Nanobody substitutions against an XRE family transcriptional regulator

Target, an XRE family transcriptional regulator from Enterobacterales: MEPFNFKQFWLGMSKDERDAFAEEAGTTAHYIMTHTQRKTRMPKKRFIDQLFKACKKRKPNLTKQELVLFFY

Starting nanobody: QVQLVETGGGLVQAGGSLRLSCAASGSTSSLDFVGWFRQAPGKEREFVATIFLRDGGTYYADSVKGRFTISRDNGKNMVYLQMHSLKPEDTAIYYCAADDGGGPLNPGLIDYWGQGTQVTVSS

This is the structural model for those sequences.
Amino acid sequence: MEPFNFKQFWLGMSKDERDAFAEEAGTTAHYIMTHTQRKTRMPKKRFIDQLFKACKKRKPNLTKQELVLFFY
Amino acid sequence: QVQLVETGGGLVQAGGSLRLSCAASGSTSSLDFVGWFRQAPGKEREFVATIFLRDGGTYYADSVKGRFTISRDNGKNMVYLQMHSLKPEDTAIYYCAADDGGGPLNPGLIDYWGQGTQVTVSS
């Protein structure tokens, strides 16, 4: 099973889309740009849950396991 | 374990200024951010501002942009919220908040909180 390419997904969005995505996940575009898409650390479960909810709105067929695999 | 203590709250007239301080102690080296939330009577806690400790990046709620400035000292143990052009709508208990996660805008993602300091803005 291939991981979801969150980095490509994130970097492919416009500035306005990234800002909206980040706020839906409870964070800032700055944090995602500098840490989350670069995999500088494993996110906490609660944060992964919020990231997944925001991803799912844009990629309805995405599973949480596919998102988690990006960070693993 | 992180302890956060707010100071600097008080009564101020509309248009006035106030500076809040947050002292962080304990295991602070792992924190990603320190920020401020506020809660008016009968409302939920709402995000005000945050500063990211590794690079000094800041982020503000739209309702306070241009009026409030978040900053930190060189030692990273003190975070300040400088408030200008205060309005009666800014009246609330202000809470310092910190976490080592990635969710500075959502109180449900934040583990460390101060006890709060009251800010009252009279007209």

One side of the target site comprises Glu23, the Gly26–Thr28 loop and the helical residues His30 and Tyr31. The other carries the target's positively charged Arg41, Lys44 and Arg46, with Phe47 and Gln50 nearby. Numbering runs sequentially along each chain and follows no antibody scheme. All structures and outcomes here are computed, and none rests on a binding measurement.

What does D100Y do in the nanobody's CDR3, where Asp100 has a salt bridge to target Lys44 and a backbone hydrogen bond to target Arg41?

Result: The design comes out far ahead in the prediction and becomes the current lead. Tyr100 lies against target Lys44, and binder Gly102 gains a backbone hydrogen bond to target Tyr31. A better-seated loop may outweigh the lost charge pair.

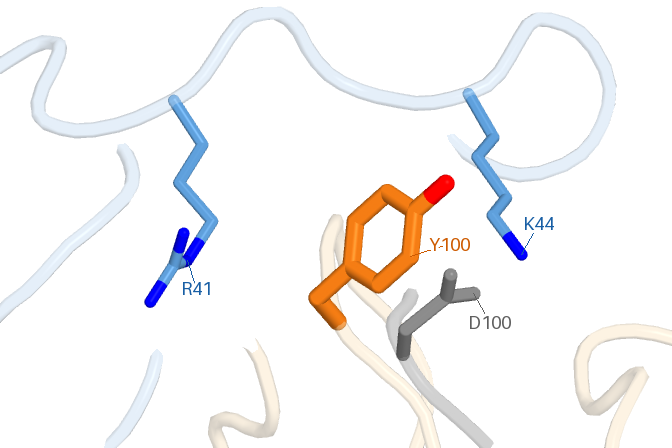
D100Y beside target Arg41 and Lys44, with the old side chain gray, the new one orange and target residues blue. These views use one predicted model apiece and draw its polar contacts as dashes; only those that persist from model to model count as bonds in the text.

How do D32F, F52H, Y100F and G102H fare together? On the target, these positions respectively contact Tyr31 and Arg41; Thr28, His30 and Tyr31; Lys44; and Thr27 and Tyr31.

Result: The modelled interface deteriorates sharply, with no reliable placement of the nanobody. Losing the salt bridge to target Arg41 may contribute, but no substitution is isolated.

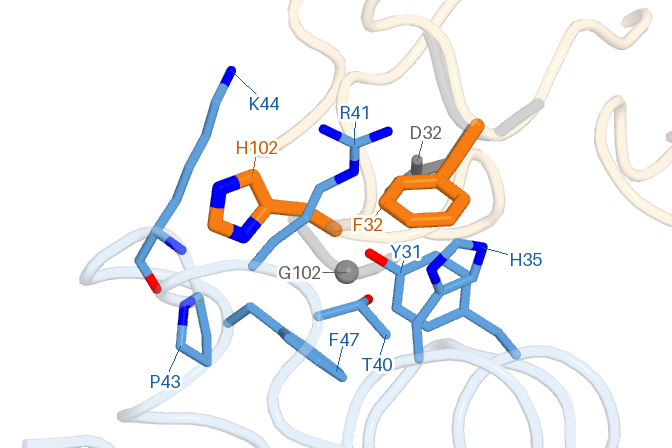
G102H and D32F overlaid on the lead's pose, near target Tyr31, Arg41 and Lys44.

What about F52L alone, replacing a CDR2 ring that rests against target Thr28, His30 and Tyr31?

Result: It falls far behind in the prediction. Leu52 misses target Thr28, and binder Gly102 loses its hydrogen bond to target Thr27. The smaller side chain probably leaves that target loop less supported.

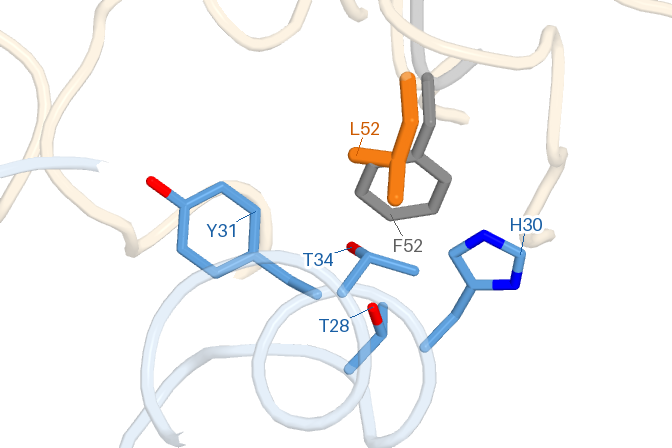
F52L with target Thr28, His30, Tyr31 and Thr34.

Binder Asp99 forms a salt bridge with target Lys44. What follows from D99W?

Result: A large deterioration leaves the modelled complex without a dependable pose. A bulky, neutral ring probably cannot replace this charge pair.

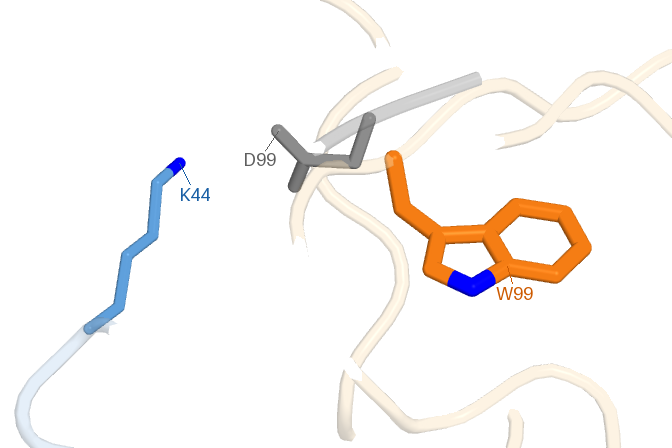
D99W with target Lys44.

How does S29F fare, at a CDR1 position with no consistent target contact?

Result: The design comes out behind in the prediction. Phe29 finds no steady partner either, and binder Leu105 loses its packing against target Gly26. The contacts do not explain this indirect effect.

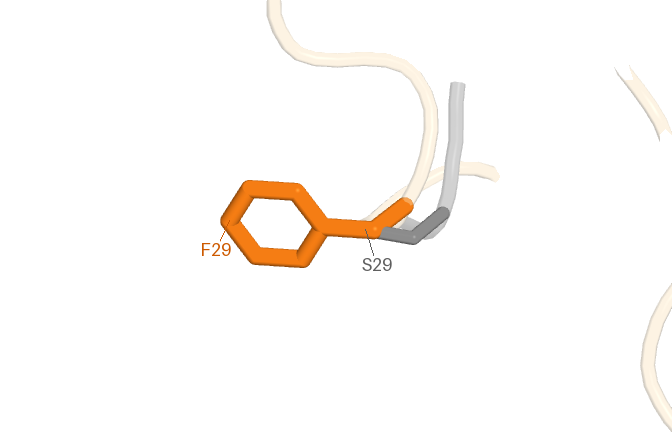
S29F, with no target residue near enough to draw.

What do D55H, G102Y, G103L and D111G do together? Binder Asp55 hydrogen-bonds to target His30, both glycines lie by target Thr27, and binder Asp111 pairs with target Lys44 and Arg46.

Result: The prediction puts this design far behind, its pose uncertain. Lost salt bridges and crowding at the glycines are both plausible causes.

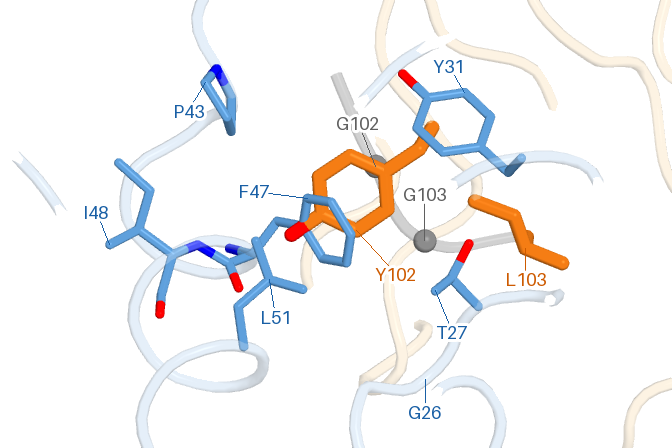
G102Y and G103L overlaid on the lead's pose, near target Gly26, Thr27, Tyr31 and Phe47.

What happens with R54I, Y100E, L105I and L109G? The old side chains respectively touch the target at His35; Lys44; the Gly26–Thr28 loop; and Gly26, Arg46, Phe47 and Gln50.

Result: The modelled interface deteriorates greatly, and no clear binding arrangement emerges. Removing the nonpolar bulk of binder Leu109 may be part of the cause.

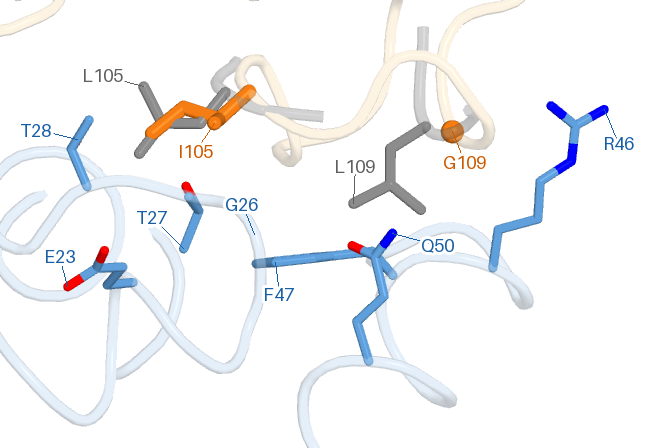
L105I and L109G near target Gly26, Thr27, Arg46, Phe47 and Gln50.

How does CDR3 respond to G101R, G102L, P104D and L105V? The glycine backbones make hydrogen bonds with target Thr27, Tyr31 and Lys44, while the proline and leucine rest on the target's Gly26–Thr28 loop.

Result: This design lands far behind in the prediction and cannot be placed with confidence. Large side chains may prevent the close backbone approach that glycine allows.

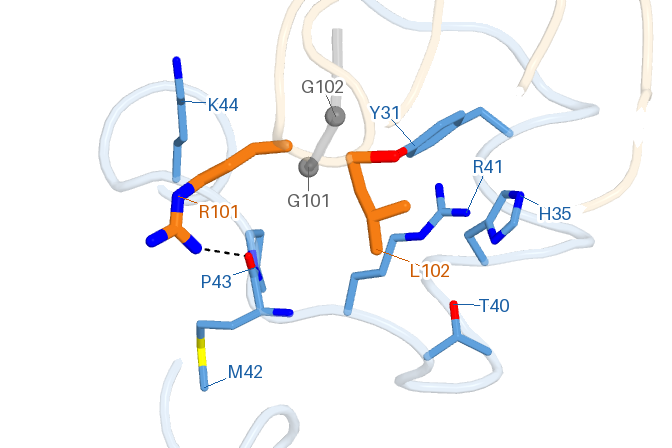
G102L and G101R near target Tyr31, His35, Arg41 and Lys44.

What comes of D55G, Y100F, G101R and G102H? These alter the hydrogen-bond partner of target His30, the ring against target Lys44 and the same two glycines.

Result: Again the modelled interface deteriorates severely, with no trustworthy pose. Every design replacing binder Gly102 has fared badly, suggesting limited room, although each carries other substitutions too.

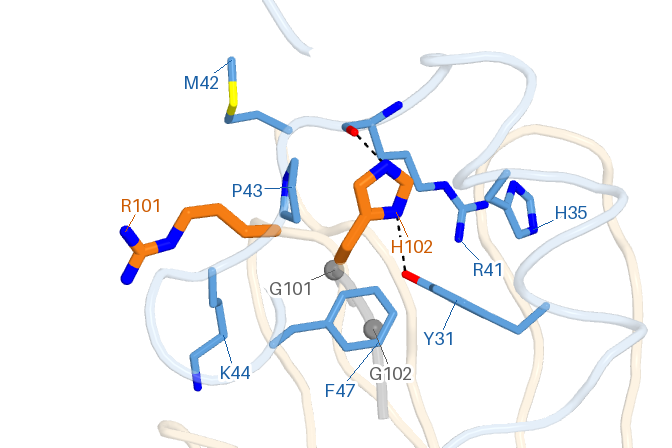
G102H and G101R near target Tyr31, Arg41, Lys44 and Phe47.

What do F52L, R54I, G57K and P104E do together? Binder Phe52 covers target Thr28, His30 and Tyr31, and binder Arg54 touches target His35 near the like-charged target Arg38. The glycine grazes target His30, and the proline rests on target Thr27.

Result: The modelled interface improves, and all four substitutions enter the current lead. Binder Glu104 hydrogen-bonds to target Thr27 and Thr28 and pairs backbones with target Gly26. Ile54 meets target Thr34 and His35, Lys57 meets target His30, and Leu52 retains target His30 and Tyr31. Since F52L alone did badly, its companions apparently compensate, perhaps by securing the target loop and removing charge repulsion.

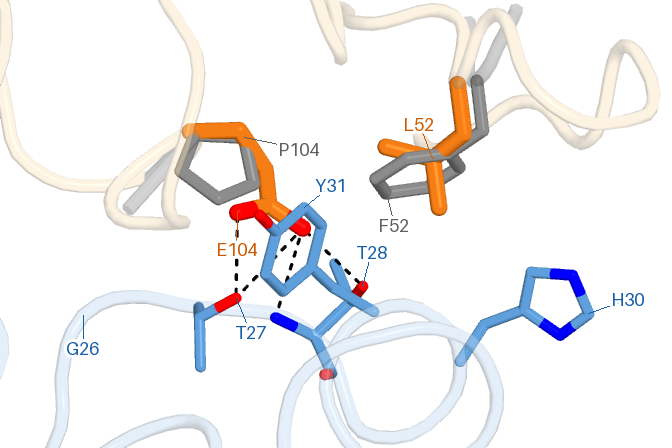
P104E and F52L with target Gly26, Thr27, Thr28, His30 and Tyr31.

How do L52V, D55H, D99N and L105I fare? The first two positions contact target His30, with Leu52 also reaching target Tyr31. Asp99 pairs with target Lys44, and Leu105 lies along the target loop.

Result: They come out behind in the prediction. Val52 misses target Tyr31, His55 lacks the hydrogen bond to target His30, Asn99 only grazes target Lys44, and Ile105 shifts toward target Glu23. Several losses probably add up.

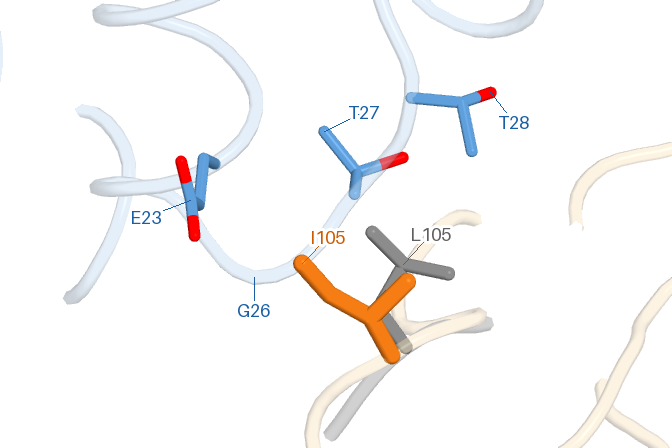
L105I with target Glu23, Gly26, Thr27 and Thr28.

Binder Asp32 hydrogen-bonds to target Tyr31 and forms a salt bridge with target Arg41. What does D32Y do?

Result: The modelled interface deteriorates markedly. Tyr32 hydrogen-bonds to target His30 and still touches target Tyr31, but the salt bridge and some CDR2 packing disappear. A small acid seems better matched here.

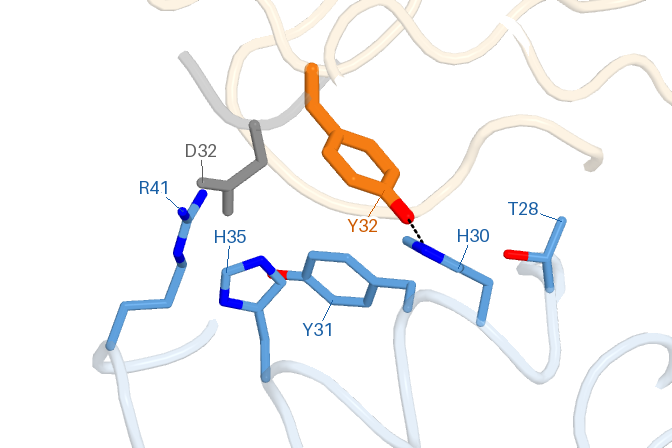
D32Y near target His30, Tyr31 and Arg41.

What follows from K57S, G103Y, L109Y and D111W? On the target, the lysine touches His30, the glycine skims Gly26, Thr27 and Phe47, the leucine meets Arg46 and Gln50, and the aspartate pairs with Lys44 and Arg46.

Result: Far behind in the prediction, this design has no settled pose. The added rings may crowd CDR3 while its charge pairing is reduced.

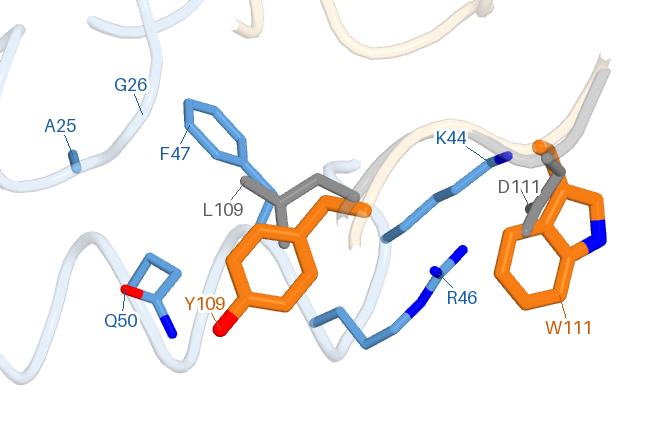
L109Y and D111W overlaid on the lead's pose, near target Lys44, Arg46, Phe47 and Gln50.

What does G108K do, where the binder backbone hydrogen-bonds to target Arg46?

Result: The prediction is essentially unchanged, and the current lead keeps glycine. Lys108 makes the same bond, probably because that contact needs no particular side chain.

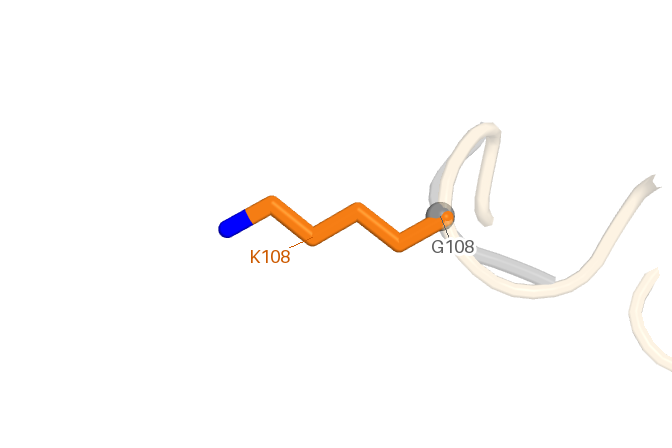
G108K, with no target residue near enough to draw.

Binder Tyr100 lies against target Lys44. What happens when Y100D restores the starting residue?

Result: The design comes out ahead in the prediction and becomes the current lead. Asp100 regains its salt bridge to target Lys44, while binder Leu52 adds contact with target Thr34 and His35. Tyrosine was favored earlier, so the preference apparently depends on the four intervening substitutions. The contacts leave the mechanism unclear.

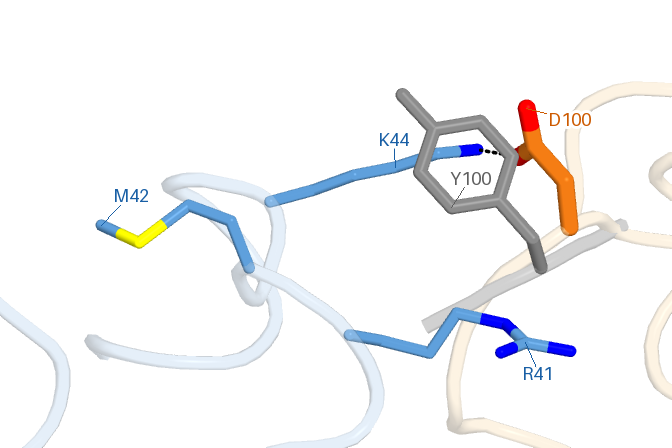
Y100D with target Arg41, Met42 and Lys44.

How does I110Q fare, given that binder Ile110 only brushes target Arg46?

Result: The modelled interface deteriorates steeply, and the pose becomes unreliable. So slight a contact cannot explain this; the isoleucine may instead support CDR3's shape.

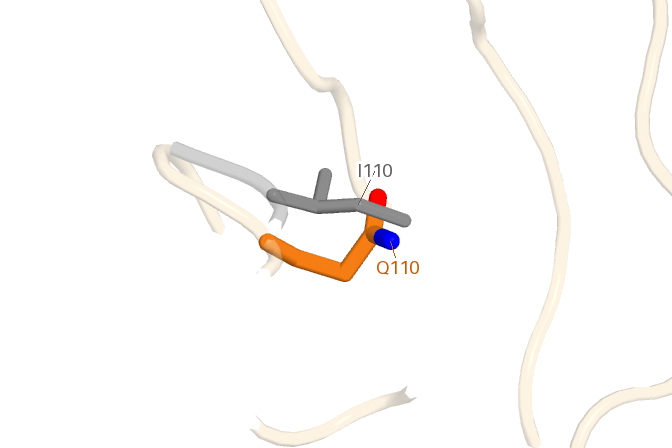
I110Q, with no target residue near enough to draw.

What do L52E, D99S, L105I and D111E do together? Binder Leu52 touches target His30, Tyr31, Thr34 and His35, and binder Leu105 touches target Glu23, Gly26 and Thr27. Both aspartates pair with target Lys44, and Asp111 also with target Arg46.

Result: The prediction places them far behind. Glu52 hydrogen-bonds to target Thr28 but packs only against target His30, and Ile105 shifts toward target Thr28. Ser99 has no lasting contact, and Glu111 pairs only with target Lys44. Reduced packing and charge pairing probably both matter.

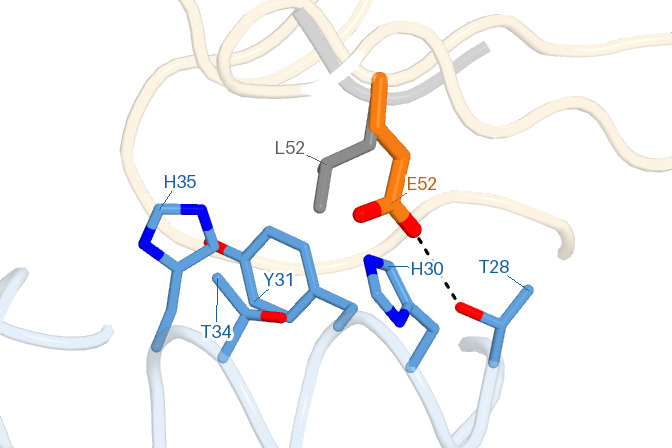
L52E with target Thr28, His30, Tyr31, Thr34 and His35.

The best design overall carries F52L, R54I, G57K and P104E, with position 100 back at aspartate. It comes out far ahead of the start in the prediction, and its interface is modelled with confidence.

Final nanobody: QVQLVETGGGLVQAGGSLRLSCAASGSTSSLDFVGWFRQAPGKEREFVATILLIDGKTYYADSVKGRFTISRDNGKNMVYLQMHSLKPEDTAIYYCAADDGGGELNPGLIDYWGQGTQVTVSS

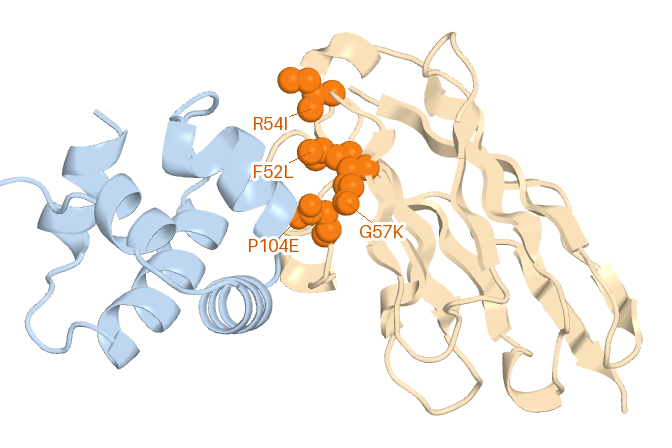
The final complex, with the target pale blue, the nanobody pale orange and side chains differing from the start as orange spheres.

The predictions favor acids facing this target's positive patch: binder Asp32 for target Arg41, Asp99 for target Lys44, and Asp111 for target Lys44 and Arg46. Binder position 100 prefers aspartate or tyrosine depending on the rest of the design. Along the target's Gly26–Thr28 loop, the favored binder offers hydrogen bonds from Glu104 and nonpolar packing from Leu105. The target's His30–His35 stretch is met by the binder's aliphatic Leu52 and Ile54, hydrogen-bonding Asp55 and long-chained Lys57, with Leu52 favored only as part of the combined change.

The models also favor retaining the binder's nonpolar Leu109 and Ile110 and its glycines at 101–103, though among these only Ile110 was changed alone. They argue against rings at binder positions 29, 32 and 99 and, less conclusively, against bulky side chains in the glycine stretch.